Antibody Fv variants against a SlmA-like domain protein

The target is Tetracyclin repressor SlmA-like C-terminal domain-containing protein.

Target sequence (residues cited without a prefix): MTTAAAELETEVRRLRIRIISLTTAQLDEAAPPAASRRAAIREALTEFSQVGSEARPVPELADQNLADQVVVLLEHGLRSARTLPEPDRENRIDTLTEAAVRLRRTLA

Starting Fv (heavy chain H:, light chain L:, each numbered sequentially): VH: QVQLVQSGAEVKKPGASVKVSCKAFGYTFTDYAMHWVRQAPGQGLEWVGWIRIDSGRTNYAQKFQGRVTMTRDTSISTAYMELSRLRSDDTAVYYCAREDNELDILDIWGQGTMVTVSS VL: DIQMTQSPSSVSASVGDRVTIACRASESIEGFLNWYQQRPGKAPQLLIYAASKLQSGVPSRFSGSGSGTDFTLTINSLQPEDFATYYCQQDYRTPYTFGGGTKLEIK

Here is the predicted structure of the unmutated complex.
């Protein structure tokens, strides 16, 4: 079992749970330096795409889709990383994990 | 009650290895990562790396890659850092620090272990 | 690697003074900046995380501000126990790097 991939999968689950628990009011609250938690999530989605999806544009969807977008982009990034030779595979997975952890810390 | 207690000071010759221990008390050892940070006499702080206690996975600063090994023994709640091929500029106090698992900050530090490398 | 530059390297001040310490990152670290206090012969202690949030038990005379690349630690009304060395540290991405330190000395 890859420990880098397992670590990213754990952070994906933590993020999903955190985001689905946020009310609209909580999404509107400031999360400096982002203007709001909602903005922080959307900025992180862009970062996940830059790292794992060749910076493909991320659709701006309604709030109820934010958690699913996080999961989809991180899981896609993980799948994309698995096509890379080491050390690039582990480095990509670690970069995604670091970005995911930063978002979780911002949403705290 | 939460604390990290490190092994005692070490004096080593250049080319030798040193292994510093860090015993955790008062919390579930496997729930947190452990970081190692060093400080040469009269100098600032330098990050060495981390170990995920649950998996044993490690991340080392590039300058230590190939010379540092971080391990743990979960049965005695103890983390280890081993540094090989010691040089005089490895003389420093070596700290362990626990990473909080919610905020990912270094909230609890050990007392430090002085490692002196001299010929 | 993200380089952290602190200024000044030392400052001389009196009890009751207000002191400001600057920290600059070589690239944006958003708000992922921590401040530590280190008294002589002791381990560092976390004062501030996420640029501006006080760690539990830290007196309110300490405050942090900034985002992106430029950050400030402010100590209002210095107390005798505040004479120590202060370090900033980024935890945006590995390797986690520290500033060079600012030694706060009694005038």
């Amino acid at each position: 079992m890859t420990t880098a991939a397992a670590e990213l999968e754990t952070e994906v689950r933590r993020l999903r749970i955190r985001i689905i628990s946020l009310t609209t009011a909580q999404l509107d609250e400031a999360a400096p330096p982002a203007a709001s938690r909602r903005a922080a999530i959307r900025e992180a989605l862009t970062e996940f795409s830059q790292v794992g999806s060749e910076a493909r544009p991320v659709p701006e969807l309604a709030d109820q889709n934010l958690a699913d977008q996080v999961v989809v982009l991180l899981e896609h990034g993980l799948r994309s990383a698995r096509t890379l030779p080491e050390p690039d595979r582990e480095n990509r997975i670690d970069t995604l994990t670091e970005a995911a952890v930063r978002l979780r810390r911002t949403l705290a | 009650q939460v604390q990290l207690v490190q092994s005692g000071a070490e004096v080593k010759k250049p080319g030798a290895s040193v292994k510093v221990s860090c015993k955790a008390f008062g919390y579930t050892f496997t729930d947190y990562a452990m970081h190692w940070v060093r400080q040469a006499p009269g100098q600032g702080l330098e990050w060495v790396g981390w170990i995920r206690i649950d998996s044993g996975r490690t991340n080392y600063a590039q300058k230590f890659q190939g010379r540092v090994t971080m391990t743990r023994d979960t049965s005695i709640s103890t983390a280890y850092m081993e540094l090989s091929r010691l040089r005089s500029d490895d003389t420093a106090v070596y700290y362990c620090a626990r990473e909080d698992n919610e905020l990912d900050i270094l909230d609890i530090w050990g007392q430090g272990t002085m490692v002196t490398v001299s010929s | 690697d993200i380089q952290m530059t602190q200024s000044p390297s030392s400052v001389s001040a009196s009890v009751g003074d207000r002191v400001t310490i600057a920290c600059r990152a070589s690239e944006s670290i958003e708000g992922f900046l921590n401040w530590y206090q280190q008294r002589p012969g002791k381990a560092p202690q976390l004062l501030i995380y996420a640029a501006s949030k006080l760690q539990s038990g830290v007196p309110s005379r300490f405050s942090g501000s900034g985002s992106g690349t430029d950050f400030t630690l402010t100590i209002n009304s210095l107390q005798p126990e505040d004479f120590a060395t202060y370090y900033c540290q980024q935890d945006y991405r590995t390797p986690y790097t520290f500033g060079g330190g600012t030694k706060l000395e009694i005038k």

All structures, and all verdicts on whether binding improves, worsens or holds, come from computation rather than measurement.

Variant 1. H:R52E, in CDR-H2, has a strongly negative predicted effect. The arginine only grazes E7, and with glutamate the complex cannot be modelled reliably. Placing an acid beside E7 probably causes repulsion.

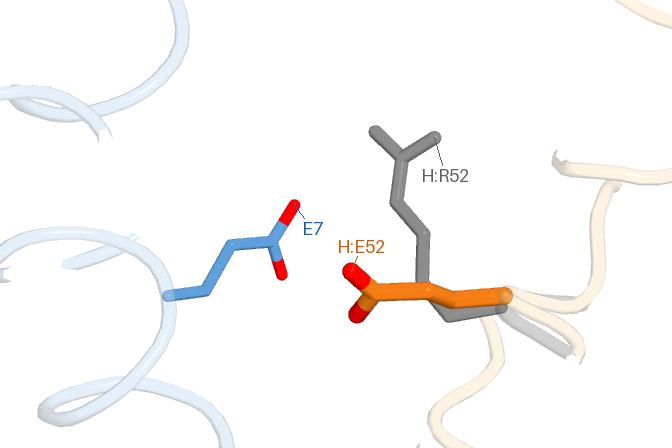
H:R52E near E7, overlaid on the earlier pose, with the old side chain gray, the new one orange and the target blue. These views use one predicted model apiece and draw its polar contacts as dashes; the text goes by what most predictions agree on, which may be fewer bonds.

Variant 2. L:E30Y with L:F32W, both in CDR-L1, is far inferior to the starting design by the score. Originally L:E30 rests against P33, close to the like-charged E47, and L:F32 lies against R102 and R105. The variant has no dependable binding geometry. The larger rings may not fit, but neither mutation can be blamed alone.

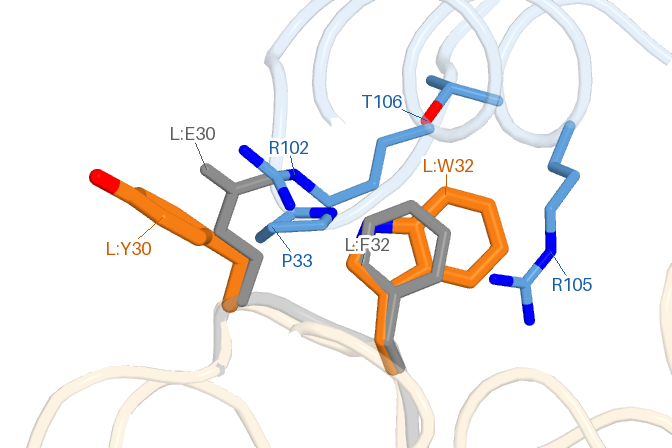
L:E30Y and L:F32W overlaid on the earlier pose, with P33, R102, R105 and T106.

Variant 3. For L:T94L, in CDR-L3, the predicted effect is negative. Threonine hydrogen-bonds to E98, whereas leucine hardly reaches it. The likely cost is that the carboxylate loses a polar partner. The starting design remains the current lead.

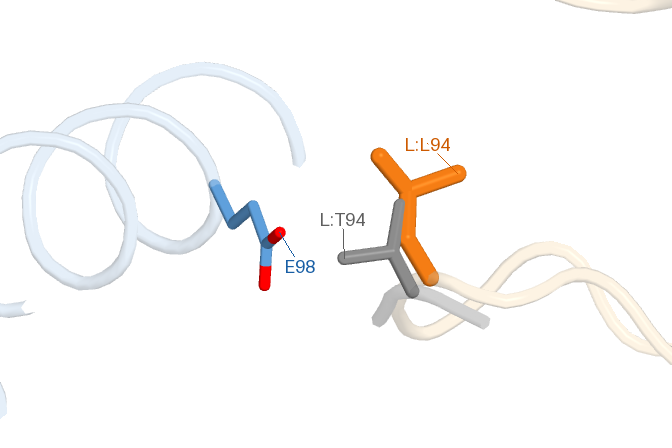
L:T94L beside E98.

Variant 4. L:T94R is superior by the score and becomes the current lead. In place of threonine's hydrogen bond, arginine packs against E98 and forms both a salt bridge and a backbone hydrogen bond with it. Set beside the leucine result, this suggests that complementary charge matters more here than added bulk.

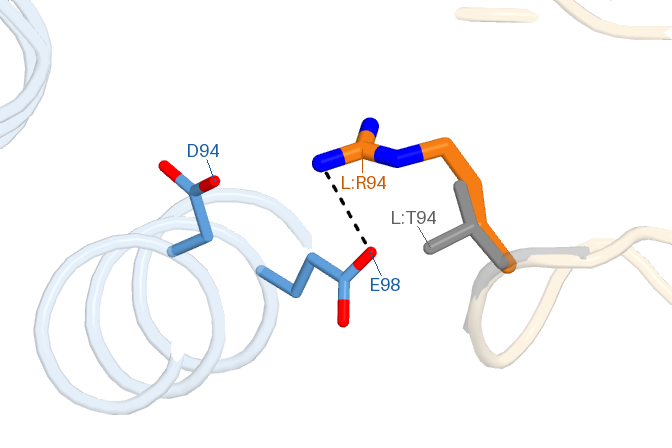
L:T94R with D94 and E98.

Variant 5. H:N101S in CDR-H3 and L:E30I in CDR-L1 together have a positive predicted effect, and both join the current lead. Serine keeps asparagine's backbone hydrogen bond to R14. Isoleucine removes a negative charge near E47 and sits against the nonpolar ring of P33. Relief of repulsion is plausible, though the two contributions cannot be separated.

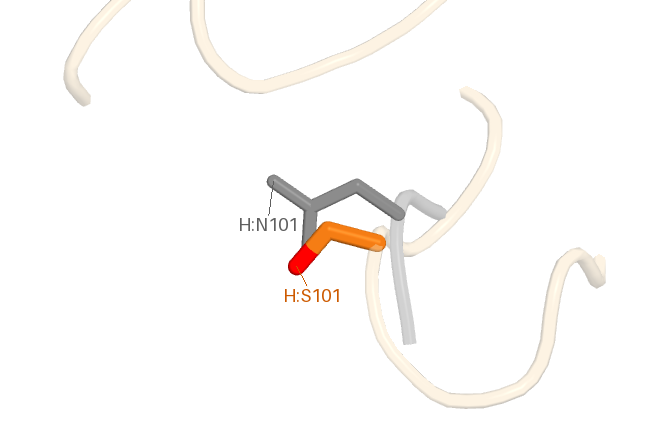
H:N101S, with no target residue near enough to draw.

Variant 6. Pairing H:D104Q in CDR-H3 with L:R93Y in CDR-L3 is far inferior by the score. H:D104 forms a salt bridge with R104 and leans on R105, while glutamine touches V101 instead. L:R93 brushes E98 and R102, and tyrosine merely brushes T95. Other contacts rearrange, with H:S101 losing its bond to R14 and L:Y96 gaining one to E98. The missing salt bridge is a reasonable suspect, but is not tested alone.

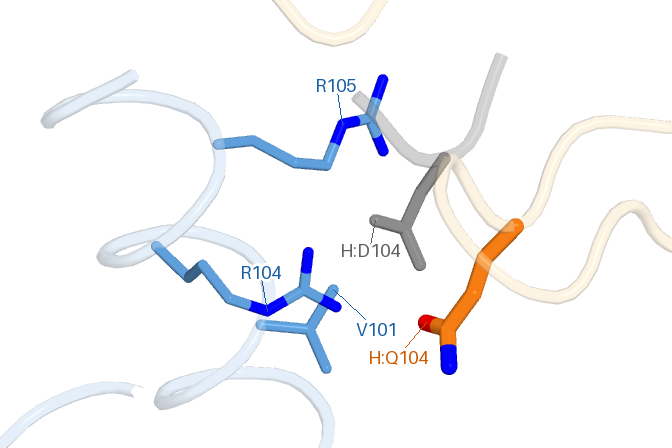
H:D104Q with V101, R104 and R105.

Variant 7. H:S101H is about level by the score, so serine stays. Histidine makes the same backbone hydrogen bond to R14 as serine and asparagine do. A contact through the main chain would explain the tolerance for different side chains.

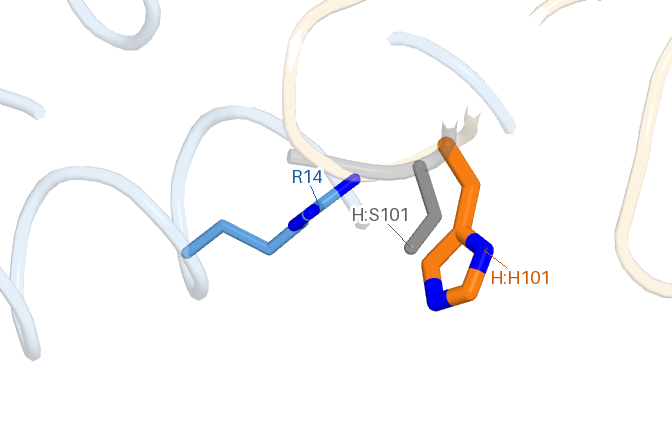
H:S101H beside R14.

Variant 8. The predicted effect of H:R57L, in CDR-H2, is strongly negative. Arginine lies against T3, A4 and E7 and forms salt bridges with E7, E90 and D94. With leucine, no convincing placement on the target emerges. This acidic cluster appears to need a positive partner, which a hydrocarbon cannot provide.

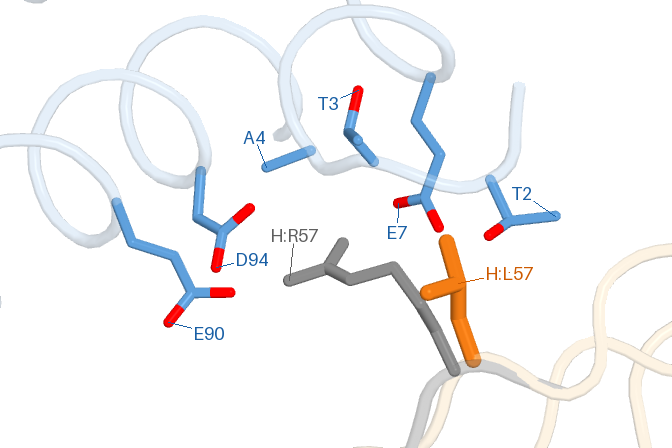
H:R57L overlaid on the earlier pose, with T2, T3, A4, E7, E90 and D94.

Variant 9. H:L103E, in CDR-H3, is far inferior to the current lead by the score. Both residues make a backbone hydrogen bond to R105, although L:R94 loses its backbone bond to E98. The local contacts do not explain so large a drop. An extra acid between H:E102 and H:D104 may unsettle the loop.

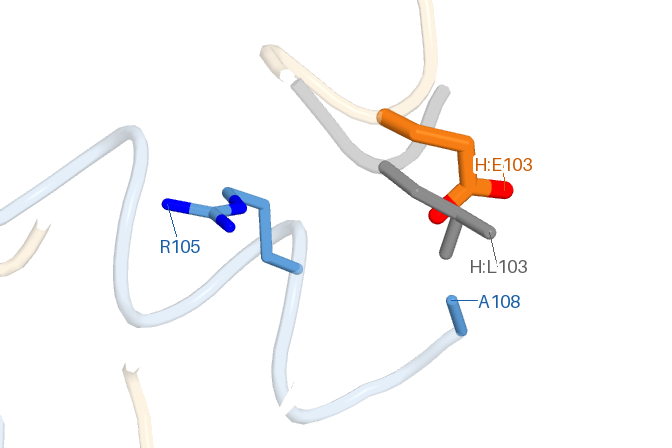
H:L103E with R105 and A108.

Variant 10. H:R57V has a large negative predicted effect. Valine keeps the contact with T3 but none of arginine's salt bridges. Elsewhere, L:R94 pairs with E7, H:R52 comes near the like-charged R14, and H:E102 loses its bridge to R14. As with leucine, removing the charge seems to disturb the wider interface.

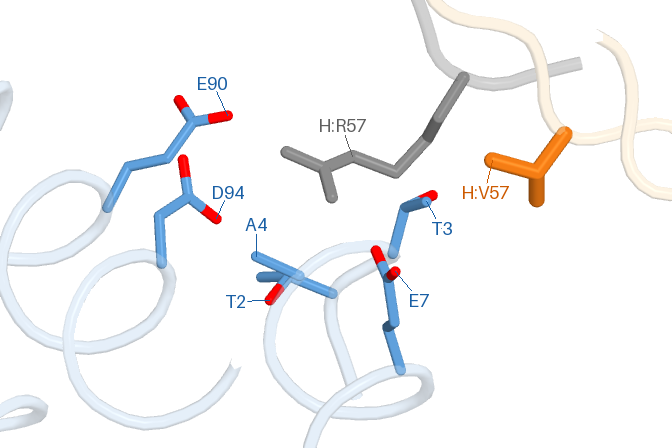
H:R57V with T2, T3, A4, E7, E90 and D94.

Variant 11. H:D104G combined with the reversion L:R94T is far inferior by the score. The mutations remove the side chains that form salt bridges with R104 and E98, and the binding geometry becomes uncertain. Variant 4 already favors arginine over threonine. Glycine may also loosen CDR-H3, but its share of the loss is unknown.

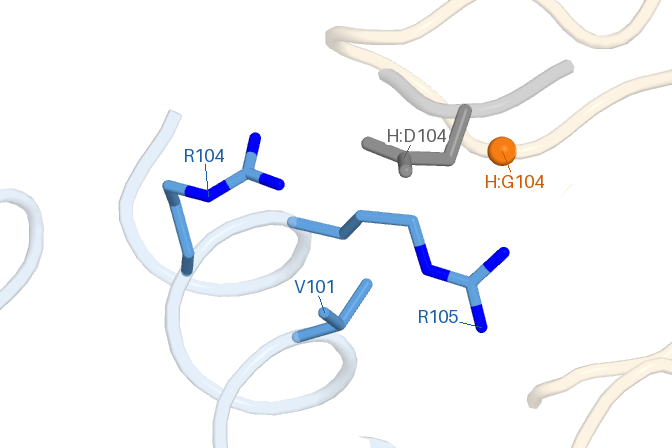
H:D104G with V101, R104 and R105.

Variant 12. With H:R52Y, the predicted effect is strongly negative. In the current lead, H:R52 packs against E7 and forms a salt bridge with it. Tyrosine makes no lasting target contact, and L:R94 loses its backbone bond to E98. Together with the glutamate result, this points to a need for positive charge opposite E7.

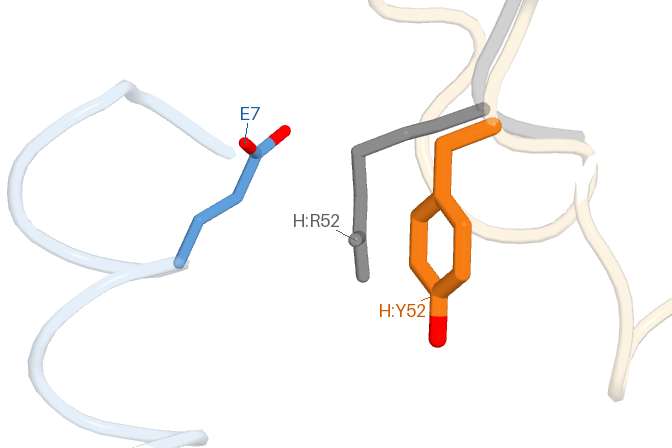
H:R52Y beside E7.

Variant 13. H:E99K, in CDR-H3, is superior by the score and enters the current lead. Neither residue touches the target consistently. The gains appear on the light chain, where L:R94 hydrogen-bonds to the N91 backbone and packs against D94, and L:Y96 hydrogen-bonds to E98. The effect is presumably indirect, perhaps through loop positioning or a better charge match to the acidic patch.

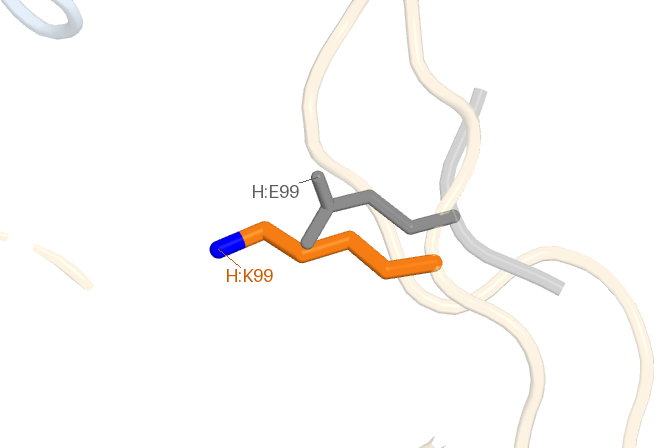
H:E99K, with no target residue within drawing range.

Variant 14. The predicted effect of H:L103K is roughly neutral, and leucine is retained. The backbone hydrogen bond to R105 persists. Since lysine is tolerated, the earlier trouble with glutamate seems tied to its negative charge more than to the loss of leucine.

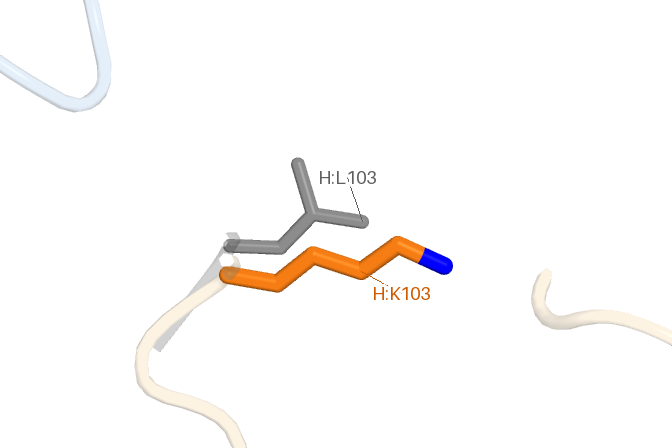
H:L103K, with no target residue close enough to show.

Variant 15. By the score, L:F32D is far inferior. Phenylalanine lies against R102 and R105, whereas aspartate forms salt bridges with both but packs only against R102. The bridge to R104 passes from H:D104 to H:E102, L:I30 leaves P33, and H:R57 leaves T3. A flat ring apparently suits these arginines better than a short acid, whose ion pairs may not repay the cost of shedding water.

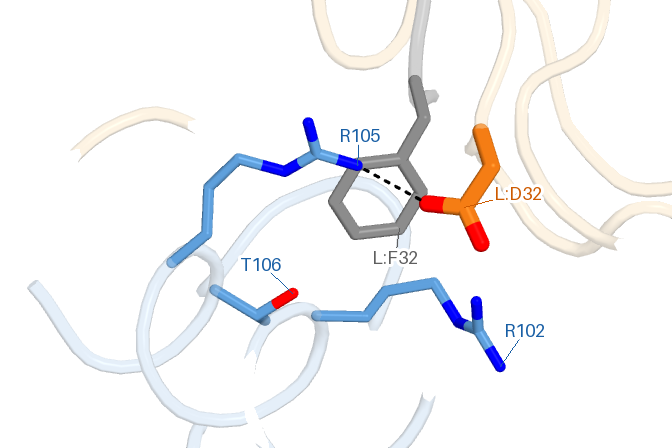
L:F32D with R102, R105 and T106.

Variant 16. H:R52K scores about the same as the current lead, which keeps arginine. Lysine preserves the salt bridge to E7 without the packing, while the H:D104 bridge to R104 and the L:R94 bond to N91 drop out. Of the replacements tried here, only the positive one holds up, suggesting that charge is the main requirement.

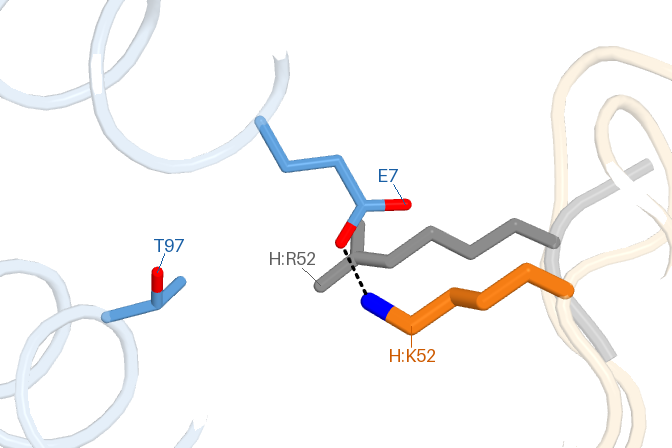
H:R52K with E7 and T97.

The best design overall is variant 13, carrying H:E99K, H:N101S, L:E30I and L:T94R. It is far superior to the start by the score, and its interface is predicted with confidence.

Final sequence: VH: QVQLVQSGAEVKKPGASVKVSCKAFGYTFTDYAMHWVRQAPGQGLEWVGWIRIDSGRTNYAQKFQGRVTMTRDTSISTAYMELSRLRSDDTAVYYCARKDSELDILDIWGQGTMVTVSS VL: DIQMTQSPSSVSASVGDRVTIACRASESIIGFLNWYQQRPGKAPQLLIYAASKLQSGVPSRFSGSGSGTDFTLTINSLQPEDFATYYCQQDYRRPYTFGGGTKLEIK

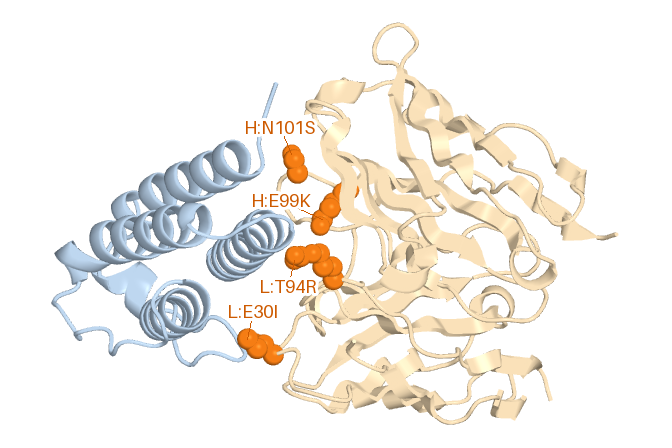
The final complex, with the target pale blue, the binder pale orange and the side chains changed from the start as orange spheres.

Against the target's acidic patch, the predictions favor positive side chains: arginine or lysine at H:52 for E7, arginine at H:57 for E7, E90 and D94, and arginine at L:94 for E98. Lysine is also favored over glutamate at H:99, apparently indirectly.

Against the basic patch, the favored design combines acids and aromatic rings. H:E102, H:D104 and L:D91 pair with R14, R104 and R105 respectively, though none is mutated alone. L:F32 covers R102 and R105, with L:Y92 also against R102. Nonpolar L:I30 meets P33, while H:101 and H:103 accept some variety.

The predictions argue against aliphatic residues at H:57, glutamate or tyrosine at H:52, leucine at L:94, and enlarging L:30 and L:32 together. Both paired mutations that remove H:D104 fare badly. Acids at H:103 and L:32 are also disfavored, even with target arginines nearby.